The target is a bacterial PemK-like protein.

Target sequence: MVGEIYLAQIYFTDLSEYKIRPVLIVKELGDDCMCLQLTSQLNYDGILITNNDLFDGYLKKDSMILMPKNFTLHKSILKKYLARIKLDLIERIMNQLCKALGCV

Starting minibinder sequence: QEINLEELSEEAVEYLKNKLKKLSKKQLISVLEFAAENFGDEDDKVNAEYIIEPYAKGSSFTDEEVINLIVSLAAQKRNLKKLYEEIQKQ

Here is the predicted structure of the unmutated complex.
């Protein structure tokens, strides 16, 4: 599950704020998981990911993995597997996230 | 009494959801494509493309989930009237 990208449903208490977004799983927390959001808007700060970075699956567009913003989501809202990133990229992402959060 | 579609309200949202519940899957896909194109940002458009095939096959996403997404796209632009007009074309 870590290193996998899913479409996830993000529900808000106001029904007008329902979103579906791709997320990268970075940590499992029992029935929950910690995720980073992907965007196809490449003008954000983050890690660029292309199909060359994938071990399996594909993305329709080059994407930015946004950080340090992260979410803890229940696994049941993961609706569709999209892709799995290569192991060396997982390590890079974790290192950059730790750096962005101020871990020495 | 006519529903006020010029304002975002729970009543207006529910009214449009009920109209969408009467549509077929093919019609809902058409309205989703319209909503993503007319109300969505670049991410919304890409993500709608990911949803269509599994929804059409019944392998993922329910009618309710697709309906909720359609209305949310219009609501984020506060343009429920334009969504209503597209629903009426179906």
């Amino acid at each position: 599950m870590v290193g996998e990208i899913y479409l996830a449903q993000i529900y808000f208490t106001d029904l007008s704020e329902y979103k579906i977004r791709p997320v990268l799983i970075v940590k499992e927390l029992g029935d929950d998981c910690m995720c980073l959001q992907l965007t196809s808007q490449l003008n954000y700060d983050g890690i660029l990911i292309t199909n060359n970075d994938l071990f399996d699956g594909y993305l329709k567009k080059d994407s930015m993995i946004l950080m340090p913003k992260n979410f803890t989501l229940h696994k049941s809202i993961l609706k569709k597997y999209l892709a799995r990133i290569k192991l060396d990229l997982i390590e890079r992402i974790m290192n950059q996230l730790c750096k962005a959060l101020g871990c020495v | 009494q006519e529903i006020n579609l010029e304002e975002l309200s729970e009543e207006a949202v529910e009214y449009l959801k009920n109209k969408l519940k009467k549509l077929s899957k093919k019609q809902l896909i058409s309205v989703l494509e319209f909503a993503a194109e007319n109300f969505g940002d670049e991410d919304d458009k890409v993500n709608a493309e990911y949803i269509i095939e599994p929804y059409a096959k019944g392998s993922s996403f329910t009618d309710e989930e697709v309906i909720n997404l359609i209305v949310s796209l219009a609501a984020q632009k506060r343009n429920l009237k334009k969504l209503y007009e597209e629903i009426q074309k179906q």

All structures and effects on binding described here are computed, and none has been tested experimentally.

## Mutant 1: K17Q and Y50F

The K17Q/Y50F variant is predicted to bind more weakly than the starting design, which remains the working design. Binder Lys17, in helix 1, makes no stable target contact. Tyr50, in helix 3, rests against target Leu7, Lys60 and Leu82 and hydrogen-bonds to the Lys60 backbone. The mutant cannot be placed reliably on the target. Loss of the tyrosine hydroxyl is a plausible cause, but neither mutation is tested alone.

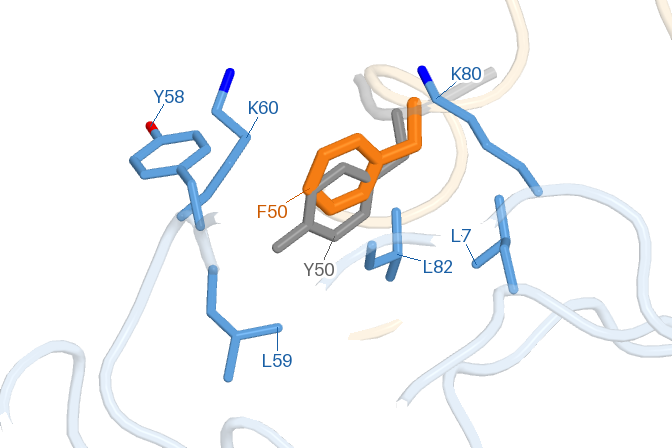
Y50F near target Leu7, Lys60 and Leu82, with the old side chain in gray, the new one in orange and target residues in blue. Throughout, dashed lines are the polar contacts of just the one model drawn; the text counts only contacts that most of the models share.

## Mutant 2: N68V

Introducing N68V leaves predicted affinity about the same, and it is not adopted. In helix 4, Asn68 and Val68 both lie against target Tyr18, while binder Leu69 gains contact with target Ile20. The position appears to accept either a polar or a nonpolar side chain.

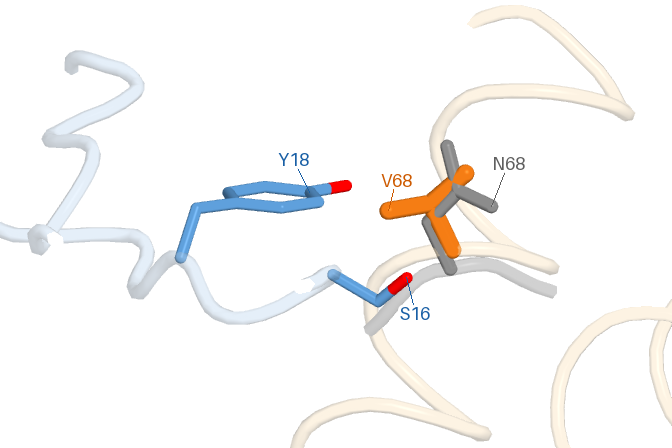
N68V with target Ser16 and Tyr18.

## Mutant 3: D43T

When modeled, D43T appears to impair binding, so Asp43 stays. This helix 3 aspartate touches target Arg21 and Thr39 and hydrogen-bonds to Thr39, Ser40 and Gln41, including the Ser40 backbone. No dependable binding arrangement emerges with threonine, whose neutral hydroxyl probably cannot replace a carboxylate in this network.

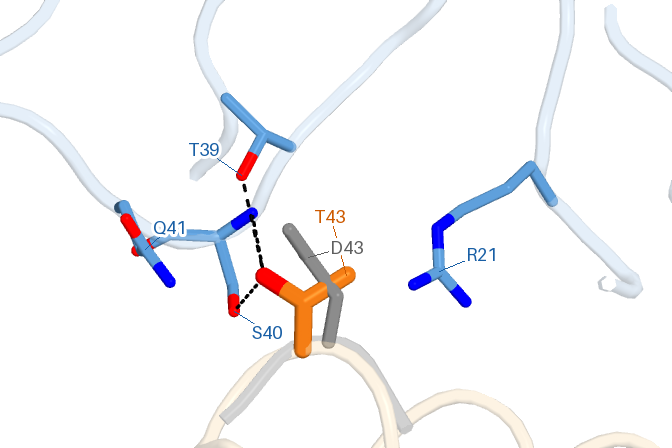
D43T with target Arg21, Thr39, Ser40 and Gln41.

## Mutant 4: D43Y

For D43Y, predicted affinity is far lower than that of the working design, and the mutation is discarded. The binder's placement again becomes uncertain. Tyrosine removes the carboxylate that engages target Thr39, Ser40 and Gln41, and its bulky ring may also crowd this polar site.

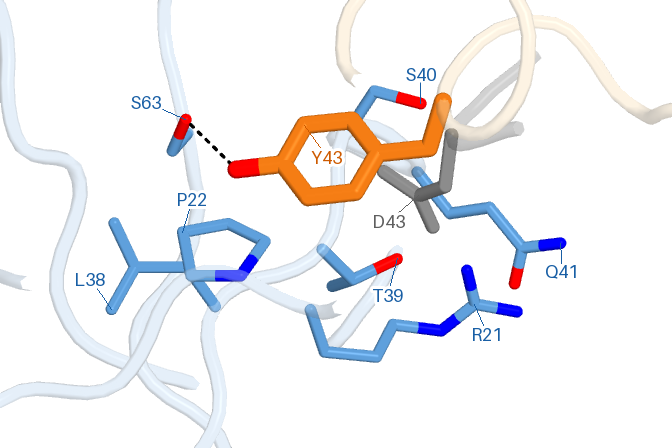
D43Y with surrounding target residues, including Arg21, Thr39, Ser40 and Gln41.

## Mutant 5: P54D

The P54D variant is predicted to be a stronger binder and becomes the working design. Pro54, in helix 3, only rests against target Lys80, whereas aspartate keeps that contact and adds a salt bridge. Neighboring binder Glu53 also forms a salt bridge with target Lys60. Better charge pairing with these lysines likely accounts for the gain.

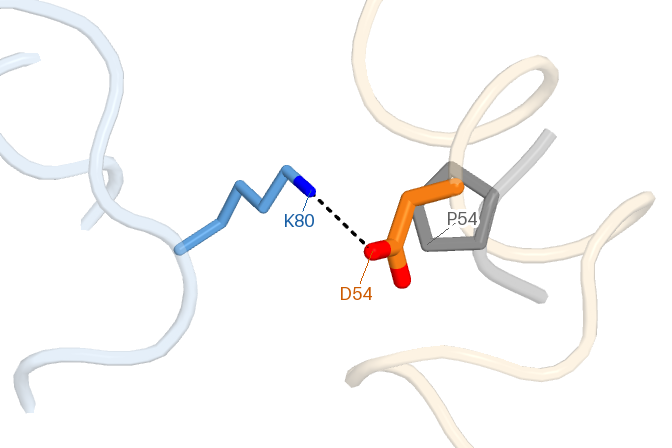
P54D with target Lys80.

## Mutant 6: Q88K

Introducing Q88K leaves predicted affinity essentially unchanged, and it is not carried forward. Binder position 88 lies in helix 5, where neither glutamine nor lysine makes lasting contact with the target, so the added charge has no evident partner there.

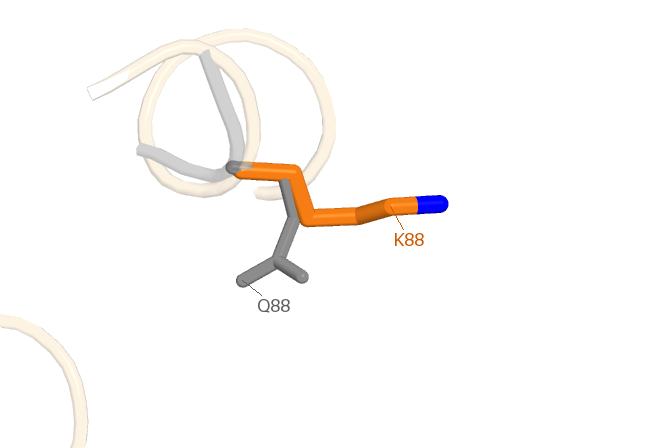
Q88K, with no target residue close enough to be drawn.

## Mutant 7: S72A

In the model, S72A appears to leave binding unaffected, and the working design keeps Ser72. This helix 4 serine lies against target Tyr18 and hydrogen-bonds to its backbone. Alanine preserves the contact without the bond, suggesting that the hydroxyl contributes little.

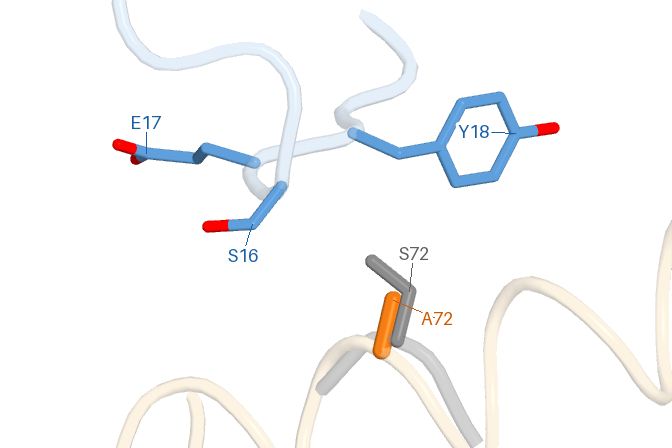
S72A with target Ser16, Glu17 and Tyr18.

## Mutant 8: D43P

For D43P, predicted affinity is lower, and the mutation is rejected. Proline gives up the aspartate's hydrogen bonds and touches only target Gln41. Binder Glu42 gains a hydrogen bond to target Ser40, and Tyr50 reaches target Leu59, but these apparently do not compensate. As with threonine and tyrosine, the missing carboxylate is the likely cause.

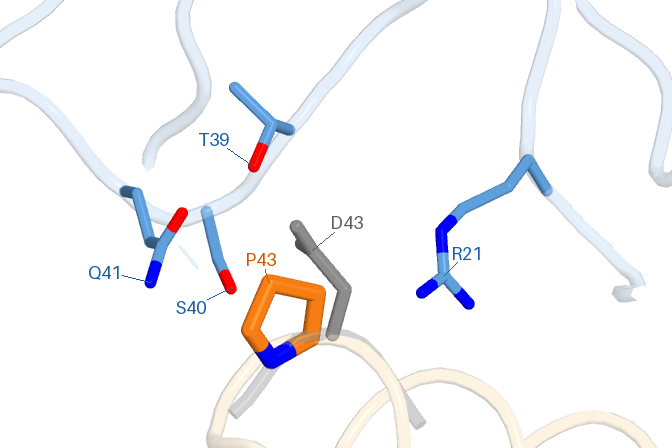
D43P with target Arg21, Thr39, Ser40 and Gln41.

## Mutant 9: D54Q

The D54Q variant is expected to bind more weakly than the working design, so Asp54 is retained. Glutamine still touches target Lys80 but cannot form the salt bridge, and binder Glu65 loses a hydrogen bond to target Gln9. Since proline and glutamine both fall short of aspartate, negative charge seems to matter more here than contact alone.

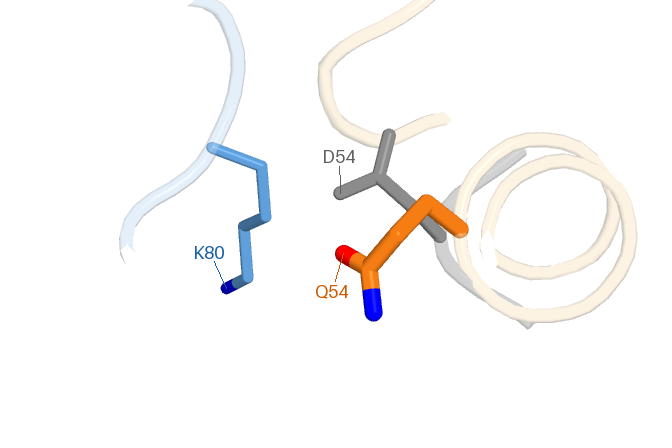
D54Q with target Lys80.

## Mutant 10: N47L

Introducing N47L keeps predicted affinity at about the same level, and it is not adopted. Asn47, in helix 3, hydrogen-bonds to the backbone of target Ile20 and touches Pro22. Leucine instead makes nonpolar contacts with target Leu7 and Ile20. Meanwhile, binder Ile51 loses contact with Ile20 and Glu65 loses its bond to Gln9, so gains and losses may cancel.

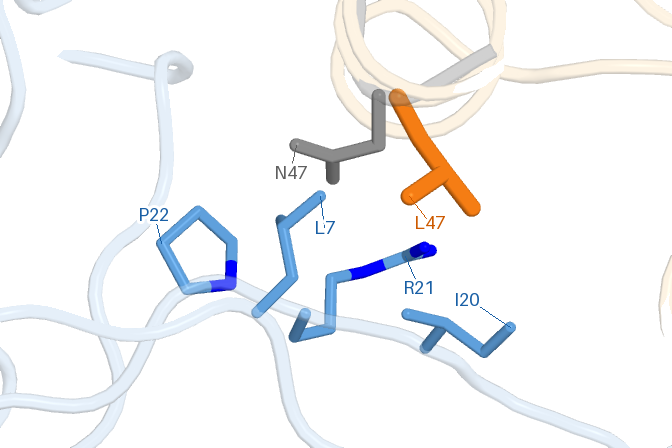
N47L with target Leu7, Ile20, Arg21 and Pro22.

## Mutant 11: S60P

Modeling S60P indicates impaired binding, and the mutation is dropped. Ser60, in the binder loop preceding helix 4, hydrogen-bonds to the backbone of target Lys79, whereas proline simply lies against that residue. Binder Phe61 loses target Leu7, although Asn47 gains it, and Tyr50 and Glu53 form new polar contacts with target Lys80. These mixed changes do not clearly explain the result; proline may constrain the loop unfavorably.

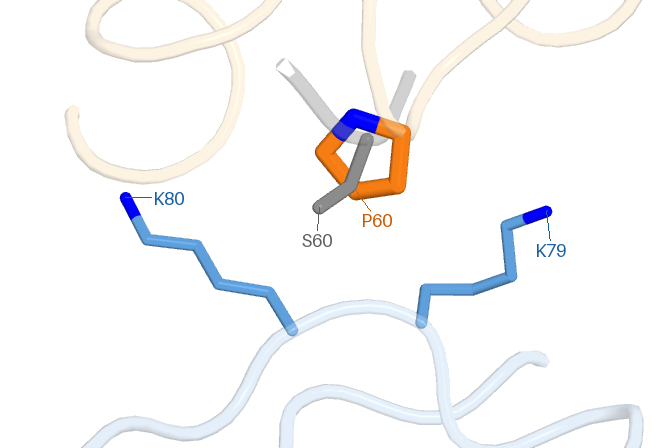
S60P with target Lys79 and Lys80.

## Mutant 12: D44F

For D44F, predicted affinity is far lower, and Asp44 stays. This helix 3 aspartate forms salt bridges with target Lys19 and Arg21, which phenylalanine exchanges for contact with Ile20. Adjacent binder Asp43 also loses its contact with Arg21 and its bond to Gln41. Despite some new contacts elsewhere, the ring seems both to remove charge pairing and to disturb the neighboring polar network.

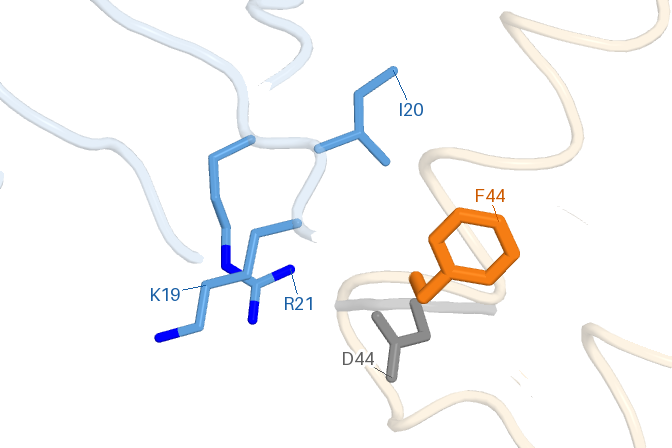
D44F with target Lys19, Ile20 and Arg21.

## Mutant 13: D44T

The D44T variant is a weaker binder by prediction and is set aside. Threonine only grazes target Arg21, and both salt bridges disappear. Among other shifts, binder Phe61 loses target Ile20, and Gln76 loses its hydrogen bond to target Lys19. A penalty even with a small side chain suggests that position 44 needs its charge.

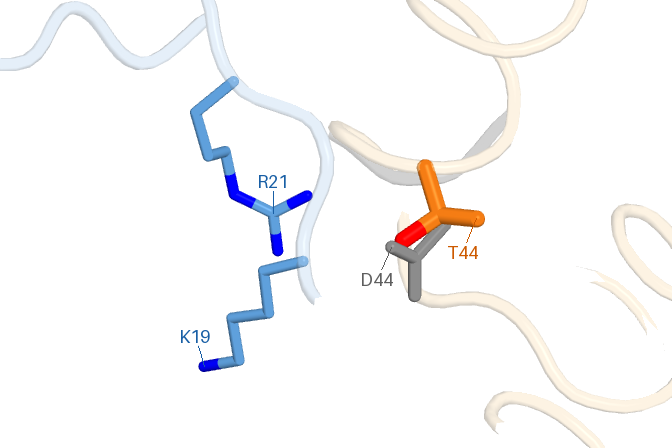
D44T with target Lys19 and Arg21.

## Mutant 14: I51V and S60V

Introducing I51V and S60V together raises predicted affinity, and both enter the working design. In helix 3, the shorter Val51 maintains the isoleucine's contact with target Ile20, which binder Asn47 now also lies against. Val60 gives up the serine's hydrogen bond and only brushes target Lys79 and Lys80. The contacts offer no clear explanation, and the gain cannot be assigned to either mutation.

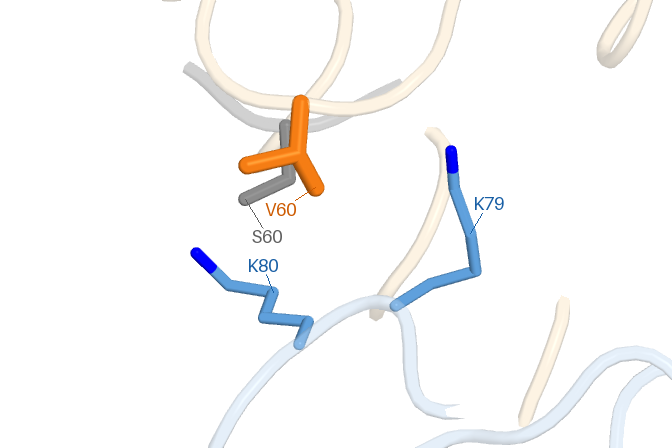
S60V with target Lys79 and Lys80.

## Mutant 15: L80F

When modeled, L80F appears to have little effect on binding, and it is not kept. Neither residue at this helix 5 position of the binder engages the target steadily. Elsewhere, binder Glu65 gains contact with target Gln9 and Glu53 loses a hydrogen bond to target Tyr58, with no apparent net effect.

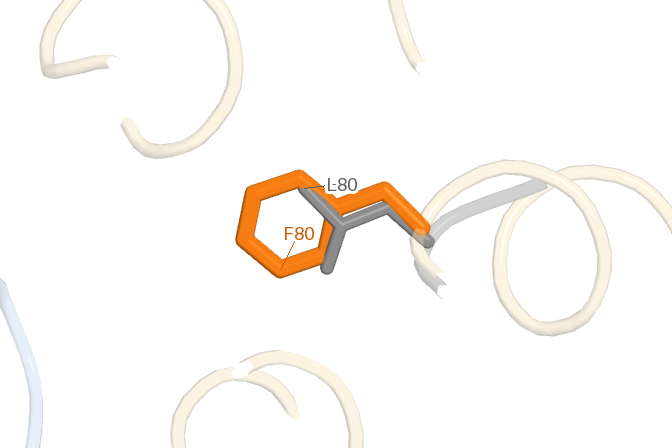
L80F, with no target residue near enough to be shown.

## Mutant 16: N47V

For N47V, predicted affinity is higher, and the mutation joins the working design. Valine loses the asparagine's bond to the target Ile20 backbone and its contact with Pro22, but stays against Ile20. Binder Tyr50 gains target Leu59, while Val51 loses Ile20. A compact nonpolar residue may fit this hydrophobic patch better. Leucine gave no predicted gain, but it was tested before I51V and S60V, so size may not be the only difference.

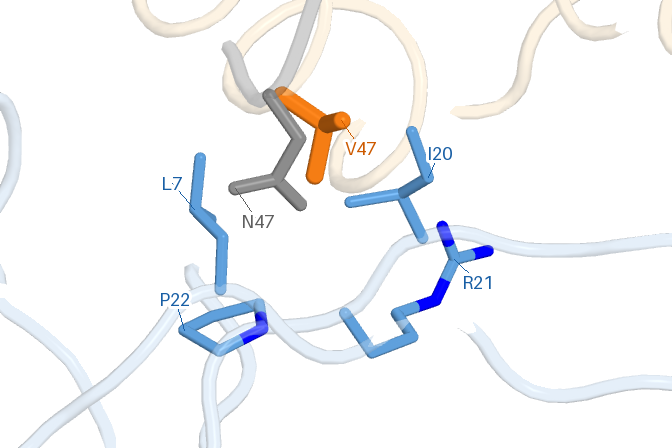
N47V with target Leu7, Ile20, Arg21 and Pro22.

## Mutant 17: V60P

The V60P variant is predicted to bind more weakly, so Val60 remains. Valine in this design rests against target Lys80. Proline instead contacts Lys79 and makes a backbone hydrogen bond to it, while binder Tyr50 loses target Leu59. Proline thus fares poorly with or without a bond to Lys79, consistent with an unfavorable constraint on the loop.

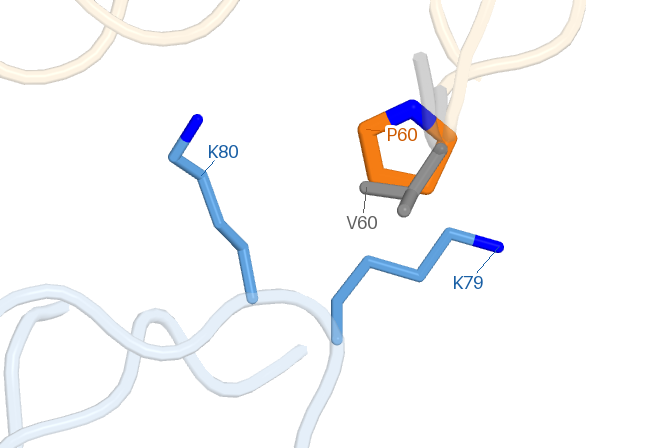
V60P with target Lys79 and Lys80.

## Mutant 18: D41E

Introducing D41E leaves predicted affinity about the same, and Asp41 is retained. This residue, in the loop before helix 3, forms a salt bridge with target Arg21, whereas the longer glutamate makes no persistent contact. The bridge appears dispensable, perhaps because binder Asp44 also pairs with Arg21.

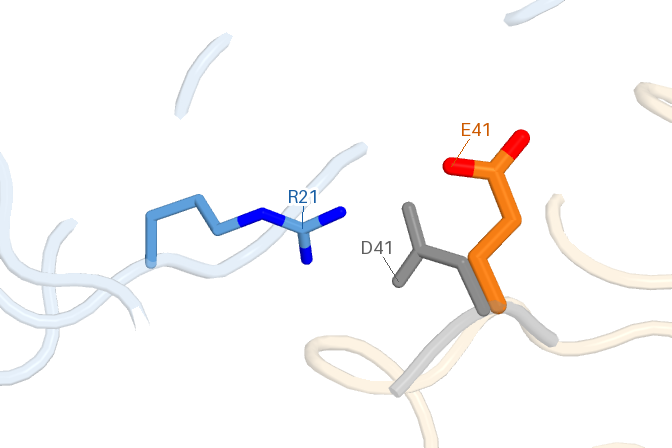
D41E with target Arg21.

## Final design and target preferences

The best design overall is mutant 16, which carries N47V, I51V, P54D and S60V. It is predicted to bind far better than the starting design, and its interface is modeled with confidence.

Final sequence: QEINLEELSEEAVEYLKNKLKKLSKKQLISVLEFAAENFGDEDDKVVAEYVIEDYAKGSVFTDEEVINLIVSLAAQKRNLKKLYEEIQKQ

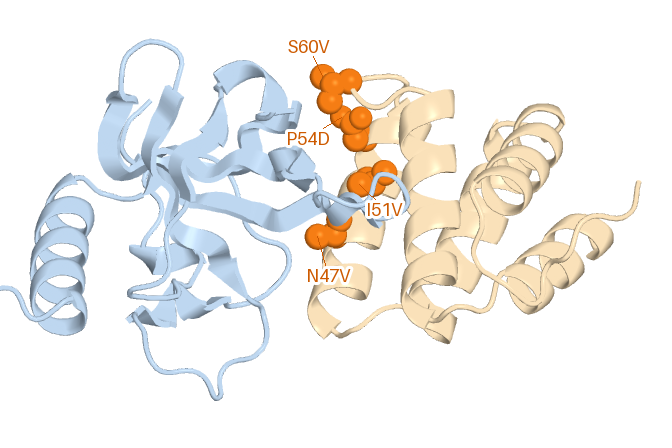
The final complex, with the target in pale blue, the binder in pale orange and side chains that differ from the start as orange spheres.

The predictions favor a binder that sets acidic side chains against the target's basic and polar residues. Binder Asp43 hydrogen-bonds to target Thr39 and Ser40, Asp44 pairs with Lys19 and Arg21, and Asp54 pairs with Lys80. Every uncharged alternative examined at these positions gives weaker predicted binding. Binder Glu53 and Glu65 add salt bridges to target Lys60 and Lys79, although neither is tested by mutation.

The target's hydrophobic patch of Leu7, Ile20, Leu59 and Leu82 is covered by binder Val47, Tyr50, Phe61 and Leu69. The models favor a compact nonpolar side chain at 47 and valines at 51 and 60, the latter two supported only as a pair. Tyr50, which also bonds to the target Lys60 backbone, is prudent to keep, though the evidence comes from a double mutant.

Binder positions 41, 68, 72, 80 and 88 tolerate the substitutions tried. The predictions argue against proline at 60 and against removing the negative charge at 43, 44 or 54, above all by placing an aromatic ring at 43 or 44.